# Minibinder design against a Spirochaetales MIP18 family-like protein

The target is a MIP18 family-like domain-containing protein from Spirochaetales, possibly just one domain of it.

Target sequence: MGQITQEMADKFEAILKRVKEPETELSVSELNLVKRISYSETEKKFIIYMDIAKPRFPCLTCGVVTEQIRNTIERRLREEFIKEFPGYEVETV

The site spans an exposed strand edge, the adjoining sheet, and nearby loops and helices. The binder is an 84-residue minibinder that meets it with three helices and a C-terminal strand.

Starting binder: NERRKKMRKKIAKKLAKKARKYFEKAVYLAKAGASKEAVGKATRIFIAYPILTIMIAIVTDEDDRRIDRLVAEKRKKGFSDIEF

Structure prediction before any mutation:
């Protein structure tokens, strides 16, 4: 109770393999973009910890594109988690 | 955390190879008189690779410590977790 089961871990891996970065279509798994996932049965919550830097670029265009890519990946991850685990809150950090 | 640092470098090298491929494709399409849409798509894909490389390659030790701290806080509240 409250532990990540093998069934859950398999679903995590499947999600990471099918979620794609929008421009290149490389998967989250291929890019190794998720460092860790936390789970609470009590709170009905998953937390996805991203392995992505938030650089402070002076280049405005680079910053906008970077945010767009990051936001899309995180949104797609949350959407796929909600499909696999209905009723759970999903946060990306 | 040396495993993740090594993986980031490996991925960055792979991305550099793919960036070259899409640069050459964009040049080829432009020279061949392809549509602005086709050339633009190849160019957009090419540009995404260095952006991805930067996002991955410049993860710092401070970033890792921040995540470790957040995870530790959640463990105290009964969360379990799995590393990738």
């Amino acid at each position: 109770m409250g532990q990540i089961t093998q069934e859950m871990a398999d679903k995590f891996e499947a999600i990471l393999k099918r979620v794609k970065e929008p421009e290149t279509e490389l998967s989250v798994s291929e890019l190794n973009l998720v460092k860790r996932i936390s789970y609470s049965e009590t709170e009905k919550k998953f937390i996805i910890y991203m392995d992505i830097a938030k650089p402070r670029f002076p280049c405005l265009t680079c910053g906008v594109v970077t945010e767009q890519i990051r936001n899309t990946i995180e949104r797609r991850l949350r959407e796929e988690f909600i499909k696999e685990f209905p009723g759970y809150e999903v946060e990306t950090v | 955390n040396e495993r993740r640092k090594k993986m980031r470098k490996k991925i960055a090298k792979k991305l550099a190879k793919k960036a070259r491929k899409y640069f050459e494709k964009a040049v080829y399409l432009a020279k061949a008189g392809a549509s602005k849409e086709a050339v633009g798509k190849a160019t957009r894909i090419f540009i995404a690779y260095p952006i991805l490389t930067i996002m991955i390659a410049i993860v710092t030790d401070e970033d890792d410590r921040r995540i470790d701290r957040l995870v530790a806080e959640k463990r105290k509240k009964g969360f379990s977790d799995i590393e990738f």

All structures and binding outcomes here are computational estimates, and none has been measured. Each step mutates the running best binder and is compared with it.

## Step 1: Arg4Ile, Ile58Val, Phe79Leu, Glu83Asp

From what the model says, these mutations likely diminish binding greatly. In the first helix, Ile4 cannot keep arginine's salt bridge to target Asp51. Leu79, in the loop before the strand, reaches only Ser38 and Ser40 of the broad target patch that phenylalanine covers. Val58 loosens its packing, while Asp83 still pairs with target Arg36. The losses may add up.

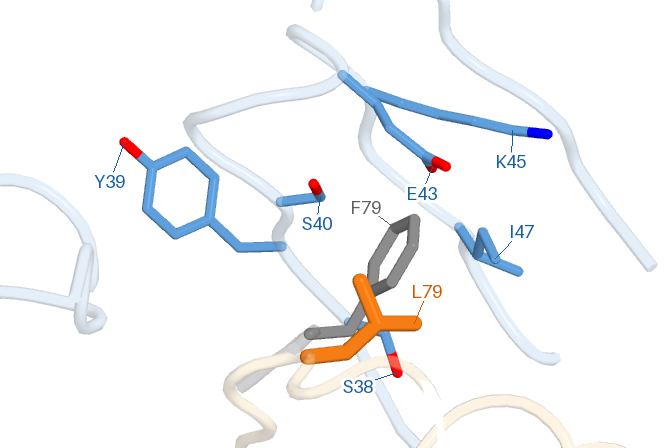
Phe79Leu beside target Ser38, Tyr39, Ser40 and Ile47, with the old side chain gray, the new one orange and target residues blue. Dashes in these pictures mark polar contacts in a single prediction; the description keeps to bonds found in a majority of the models.

## Step 2: Leu52Asn, Ile58Ser, Asp64Tyr, Ile67Arg

Together these have a neutral predicted influence on binding, and the running best stays. Asn52 trades greasy second-helix packing for a hydrogen bond to target Glu21, and Ser58 makes little contact. In the third helix, Tyr64 replaces a salt bridge to target Lys35 with a hydrogen bond to target Asp51, removing a like-charge pairing. Arg67 hydrogen-bonds to the target backbone. New polar contacts may offset lost packing.

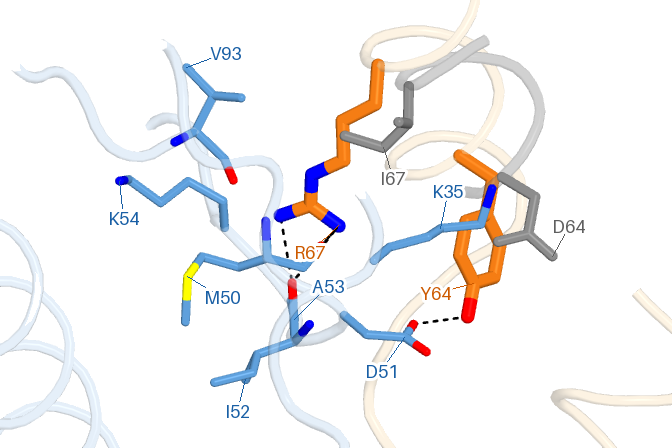
Ile67Arg and Asp64Tyr near target Lys35, Met50, Asp51, Ile52 and Val93.

## Step 3: Asn1Glu, Leu52Ala

Binding-wise, the Asn1Glu, Leu52Ala variant is predicted to be severely impaired. Leu52 rests against target Glu21, Thr24 and Leu31, whereas alanine only grazes Thr24. Binder Arg44 also loses its salt bridge to target Glu23. Since Asn1 has little contact to lose, the likelier cause is removing leucine's bulk with nothing in exchange.

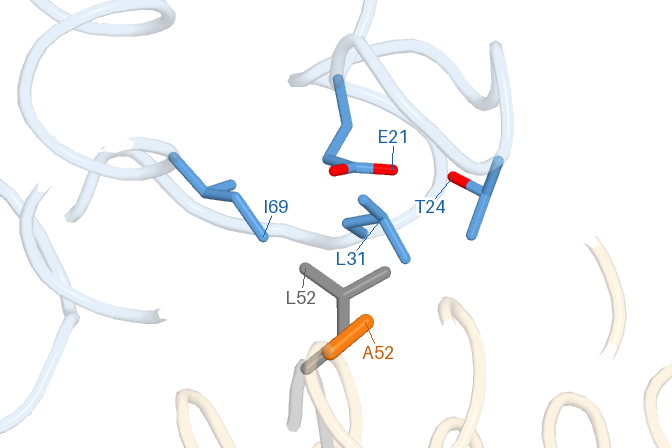
Leu52Ala with target Glu21, Thr24, Leu31 and Ile69.

## Step 4: Leu52Lys, Met55Leu

The modelled interaction suffers with Leu52Lys and Met55Leu. Lys52 gains a salt bridge to target Glu21 but leaves target Leu31. Leu55 keeps target Ile52 and Thr66 yet misses Ile69 and Arg70, which the longer, flexible methionine reaches. The Arg44 salt bridge disappears again. The new charge pair apparently cannot repay these losses.

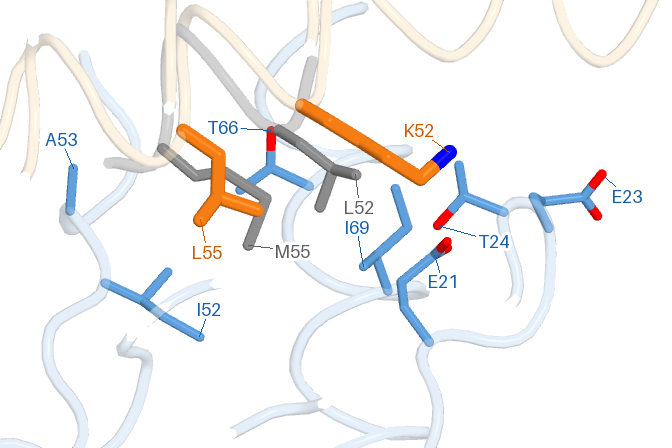
Met55Leu and Leu52Lys among target Glu21, Thr24, Ile52, Thr66 and Ile69.

## Step 5: Ile11Arg, Arg44Gln, Val59Ile, Asp63His

By the model's reckoning, this variant is a much weaker binder than the running best. Gln44 abandons target Glu23, and Ile59 packs as valine does. Arg11 adds backbone hydrogen bonds and a salt bridge to target Asp51, while His63 bonds to the backbone of target Met50. However, binder Arg4, Met7 and Ile56 lose contacts around target Leu31 and Asn32, so the bulky arginine may unsettle its neighbors.

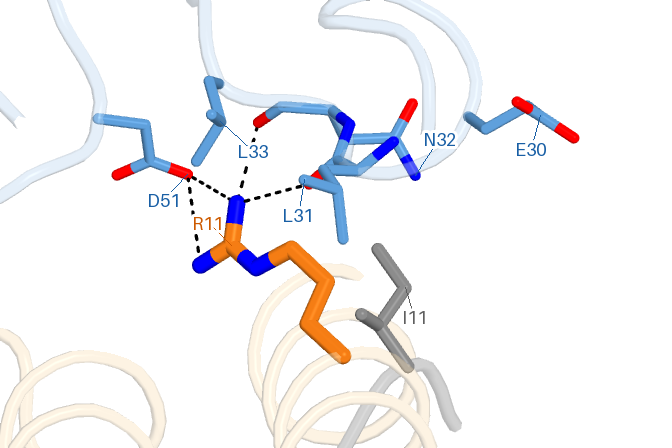
Ile11Arg near target Leu31, Asn32 and Asp51.

## Step 6: Ile51Thr, Phe79His

From what the model says, Ile51Thr with Phe79His likely enhances binding, and this becomes the running best. Thr51, in the second helix, keeps target Val65 and Thr66 and adds Ile69. His79 covers less surface than phenylalanine but hydrogen-bonds to target Ser38 and Glu43. A polar ring plausibly suits that polar patch, though either mutation could supply the gain.

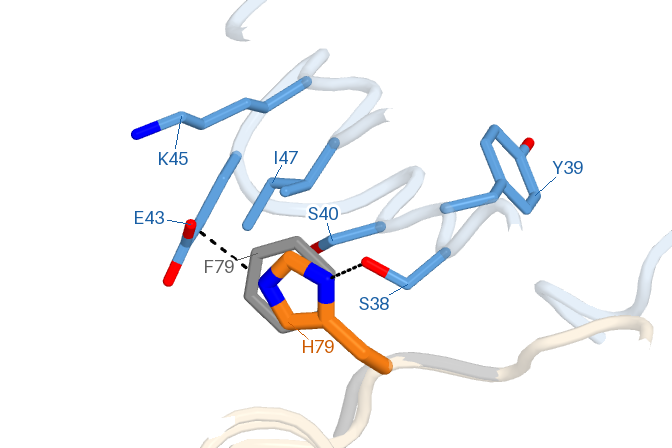
Phe79His with target Ser38, Tyr39, Ser40 and Glu43.

## Step 7: His79Phe, Phe84Trp

His79Phe with Phe84Trp has a neutral modelled influence on binding and is not kept. Phe79 regains broad packing at the expense of histidine's hydrogen bonds. At the C-terminus, Trp84 stays on target Phe12 and Leu16, reaches Ala9 and hydrogen-bonds to Glu13, but leaves Arg36 and Ile37. The site appears to have room for a larger ring.

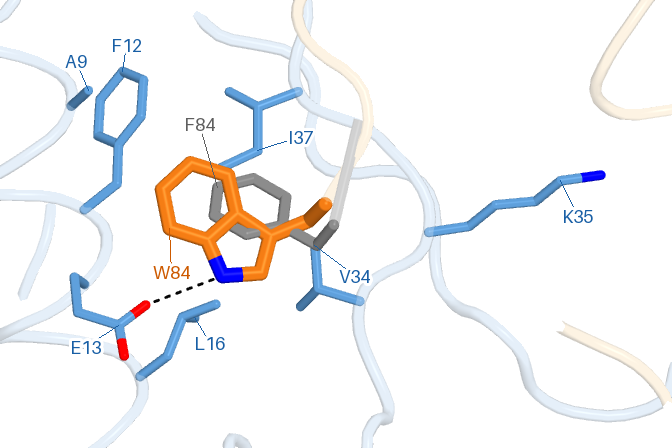
Phe84Trp with target Ala9, Phe12, Glu13 and Leu16.

## Step 8: Tyr49His, Lys74Glu, Ile82Val, Phe84Gln

Binding-wise, this variant is predicted to be badly impaired. The model cannot place it reliably, so its contacts are unknown. In the running best, binder Tyr49 lies on target Thr24 and Leu26, Lys74 on target Ile47, and Ile82 and Phe84 both on target Phe12. Weakening both hydrophobic residues at the tail together is one possible cause.

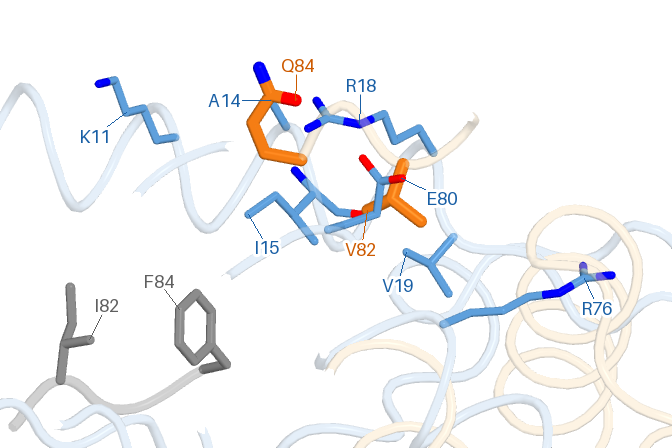
Phe84Gln and Ile82Val, with the variant laid onto the earlier design's pose, shown with target Lys11, Ala14, Ile15 and Arg18.

## Step 9: Arg4Met, Ile47Val, Ile67Leu, Asp68Glu

The predicted interaction suffers heavily with these mutations. Met4 loses the salt bridge to target Asp51, Glu68 loses the one to target Lys35, and Leu67 also slips off Lys35. Val47 gives up only a marginal contact. Several losses converging on one charged patch may explain the drop. Even lengthening aspartate to glutamate does not guarantee that a salt bridge survives.

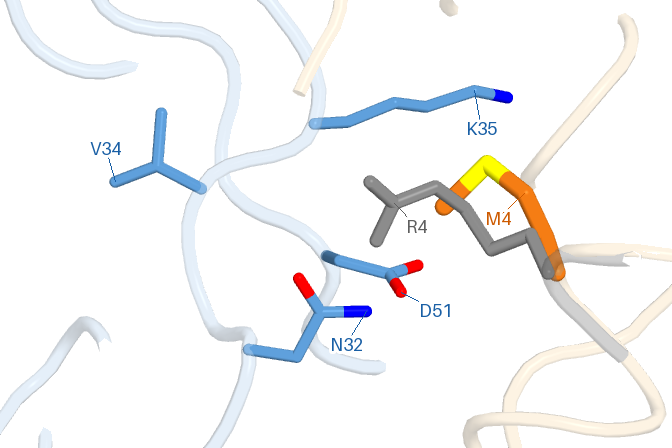
Arg4Met near target Lys35 and Asp51.

## Step 10: Leu70Glu, Lys74Glu, Ser80Gly, Phe84Asp

By the model's reckoning, this variant binds more weakly than the running best. Glu70 and Glu74 both pack on the target's sheet, and Glu74 removes a like-charge pairing with target Lys45. Gly80 loses serine's hydrogen bonds to the target's N-terminus. Asp84 leaves target Phe12 and puts a negative charge in a greasy site beside target Glu13, a plausible penalty.

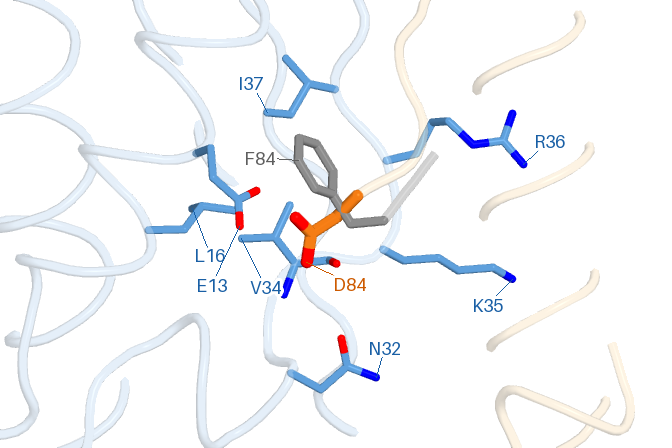
Phe84Asp with target Glu13, Leu16 and Val34.

## Step 11: Thr51Asp, Glu83Met

From what the model says, Thr51Asp with Glu83Met likely diminishes binding sharply. Asp51 of the binder holds none of threonine's contacts with target Val65, Thr66 and Ile69, and binder Met55 loses target Arg70. Met83 still packs on target Arg36, without the salt bridge. The largely nonpolar helix face probably resists a carboxylate, which is costly to strip of water.

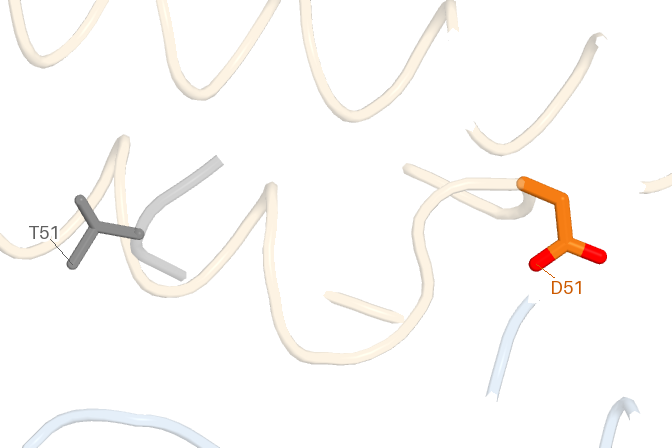
Thr51Asp, with the old binder laid onto the new pose and no target residue close enough to draw.

## Step 12: Tyr49His, Pro50Phe, Ile58Ala, Ser80Ala

This set favors binding in the model and becomes the running best. Ala80 exchanges serine's hydrogen bonds for packing on target Gln3 and Ile4, keeping the backbone pairing with Tyr39. His49 retains target Thr24 but loses Leu26, Ala58 only skims the surface, and Phe50 has no steady contact. The contacts do not clearly explain the gain. Replacing a proline may steady the second helix.

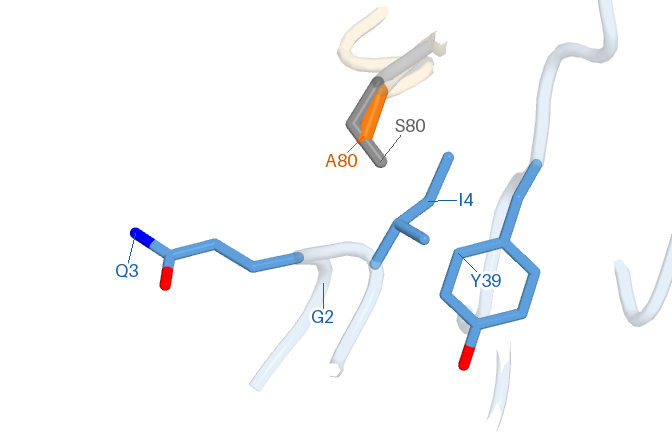
Ser80Ala with target Gly2, Gln3, Ile4 and Tyr39.

## Step 13: Arg4His, Ile82Thr

Binding-wise, the Arg4His, Ile82Thr variant is predicted to be essentially unchanged and is not kept. His4 stays on target Lys35 without the Asp51 salt bridge, so that bridge seems dispensable here. Thr82, branched like isoleucine, preserves packing on target Ile4 and Phe12 and the backbone bond to Ile37.

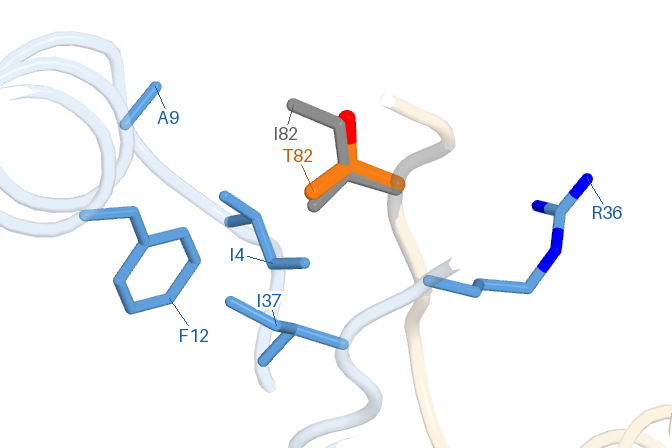
Ile82Thr with target Ile4, Phe12 and Ile37.

## Step 14: Ile82Met, Glu83Ile

The modelled interaction is largely unaffected by Ile82Met and Glu83Ile, and the running best stays. Met82 keeps isoleucine's contacts and extends to target Ala9. Ile83 packs on target Arg36 with no salt bridge. That tolerance points toward position 51 as the larger problem in step 11.

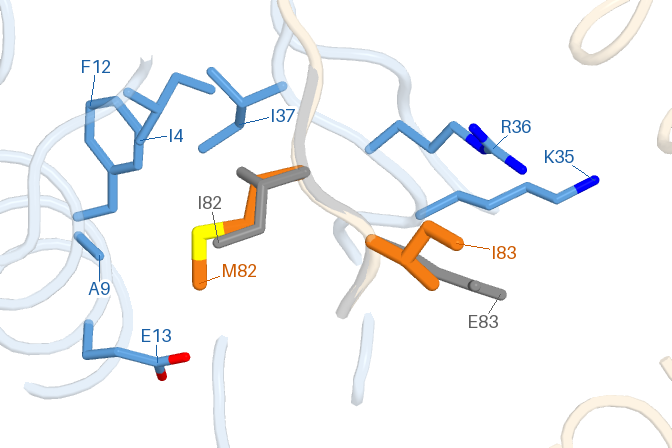
Ile82Met and Glu83Ile with target Ile4, Ala9, Phe12 and Arg36.

## Step 15: Ile11Val, Arg44Ser

By the model's reckoning, Ile11Val with Arg44Ser binds about as well as the running best, which stays. Val11 still covers target Leu31. Ser44 forfeits the salt bridge to target Glu23, while binder Leu52 picks up target Glu21 and Ile69. Losing that bridge therefore seems insufficient to explain steps 3 to 5.

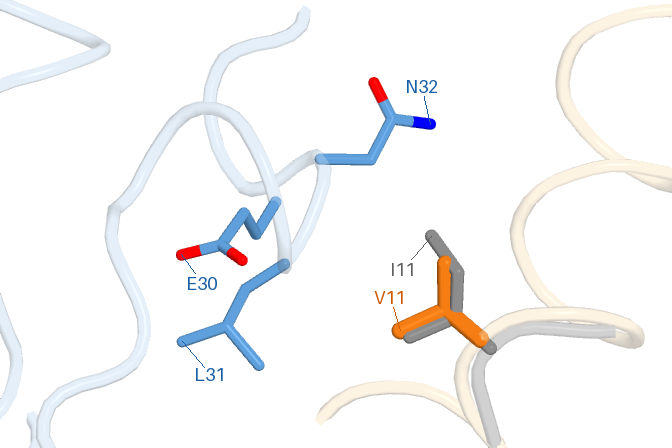
Ile11Val beside target Glu30, Leu31 and Asn32.

## Step 16: Leu15Tyr, Phe84Met

From what the model says, Leu15Tyr with Phe84Met likely has little effect on binding, and neither is kept. Tyr15, in the first helix, holds target Leu31 and adds Leu26. Met84 reproduces phenylalanine's contacts, including target Phe12, Leu16 and Ile37, suggesting that this site does not need a ring.

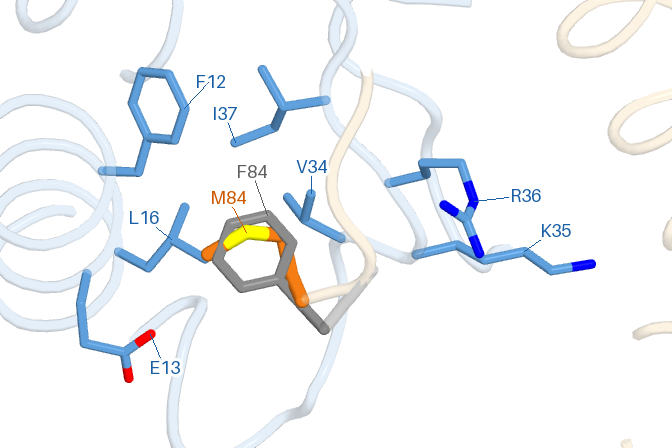
Phe84Met with target Phe12, Leu16, Val34 and Ile37.

## Step 17: His79Tyr, Phe84Gln

His79Tyr with Phe84Gln has a neutral predicted influence on binding, leaving the running best in place. Tyr79 combines broad packing with a hydrogen bond to target Glu43. Gln84 loses target Phe12 but retains Leu16, Val34, Ile37 and the backbone bond to Lys35. Glutamine is thus tolerated in this setting, possibly with tyrosine compensating.

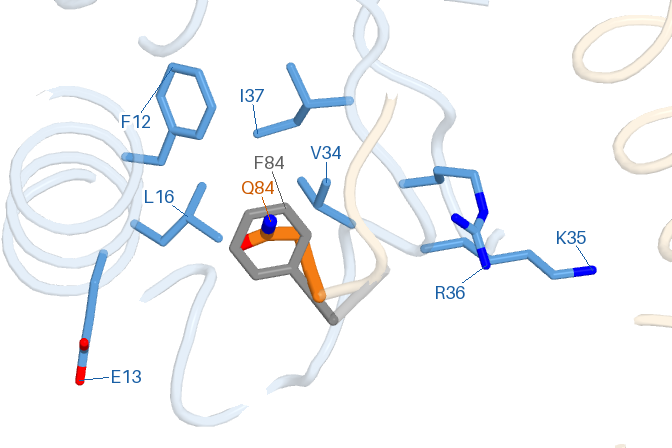
Phe84Gln with target Phe12, Leu16, Val34 and Lys35.

## Step 18: Ile47Ala, Ala58Met

Binding-wise, the Ile47Ala, Ala58Met variant is modelled as about unchanged and is not kept. Ala47 loses a faint contact with target Val65. Met58 hydrogen-bonds to target Arg56 through its backbone, but its longer side chain finds no firm packing. Both second-helix positions appear peripheral.

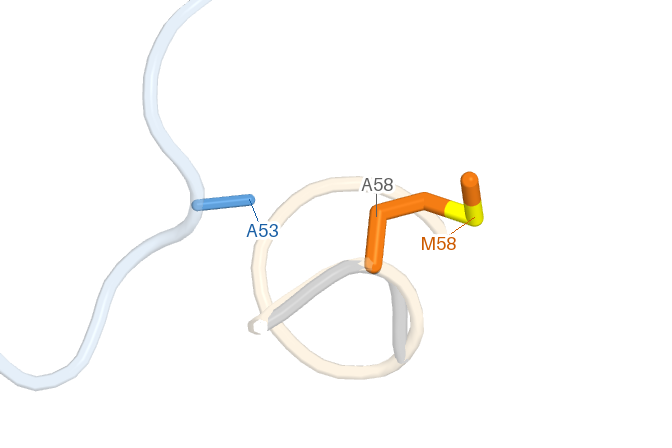
Ala58Met near target Ala53.

## Step 19: Asp64Glu, Ile67Gly, Val71Gln, Lys74Val

The predicted interaction is broadly unaffected by these third-helix mutations, and the running best stays. Glu64 loses the salt bridge to target Lys35, and Gly67 and Val74 shed most of their packing. Meanwhile, Gln71 hydrogen-bonds to target Arg36, binder Asp68 switches from Lys35 to Arg36, and like-charge pairings disappear. This face seems able to rearrange its contacts.

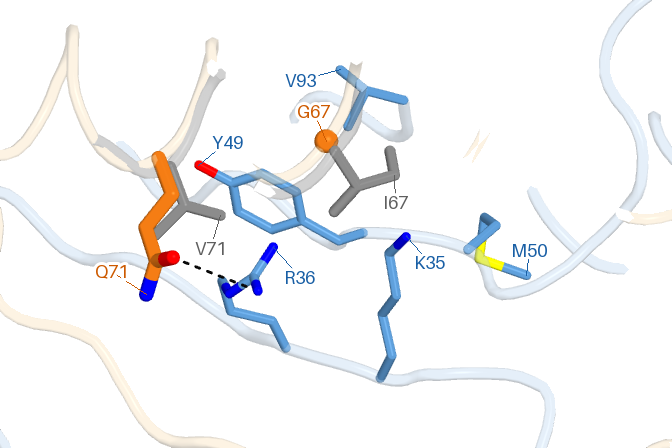
Val71Gln and Ile67Gly near target Lys35, Arg36 and Tyr49.

## The final design

The overall best comes from step 12 and carries Tyr49His, Pro50Phe, Ile51Thr, Ile58Ala, Phe79His and Ser80Ala. It is predicted to bind far better than the start, with a confidently modelled interface.

Final binder: NERRKKMRKKIAKKLAKKARKYFEKAVYLAKAGASKEAVGKATRIFIAHFTLTIMIAAVTDEDDRRIDRLVAEKRKKGHADIEF

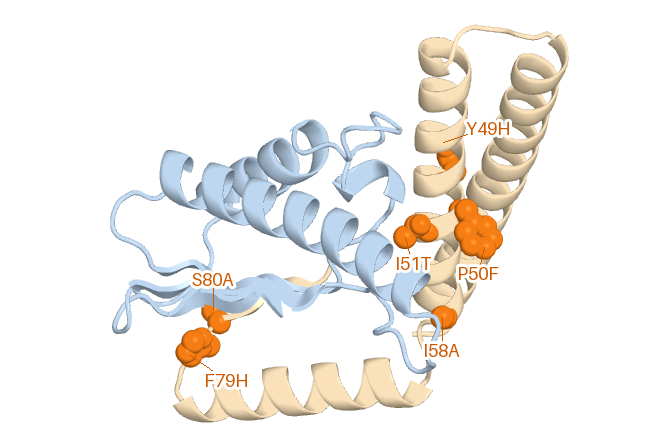
The final complex, with the target pale blue, the binder pale orange and side chains that differ from the start as orange spheres.

## What this target wants from a binder

Because mutations come in groups, these preferences are inferences. The predictions favor a binder strand paired with the target's edge through backbone bonds from positions 80, 82 and 84 to target Tyr39, Ile37 and Lys35. They favor a ring at 79 (histidine, phenylalanine or tyrosine) and a small side chain such as alanine at 80. Isoleucine, methionine or threonine suits 82, and a sizable uncharged residue suits 84.

On the second helix, they favor threonine at 51 against target Val65, Thr66 and Ile69, leucine at 52 against target Leu31, and methionine at 55 reaching target Ile69 and Arg70. Hydrophobic side chains at binder positions 11 and 15 also cover Leu31.

Individual salt bridges from binder positions 4, 44, 64 and 83 look expendable, as does bulk at 47 and 58. The predictions advise against aspartate at 51 or 84, alanine or lysine at 52, arginine at 11, leucine at 79, and shrinking 82 while making 84 polar. Stripping contacts from target Lys35 and Asp51 with nothing in return also looks costly.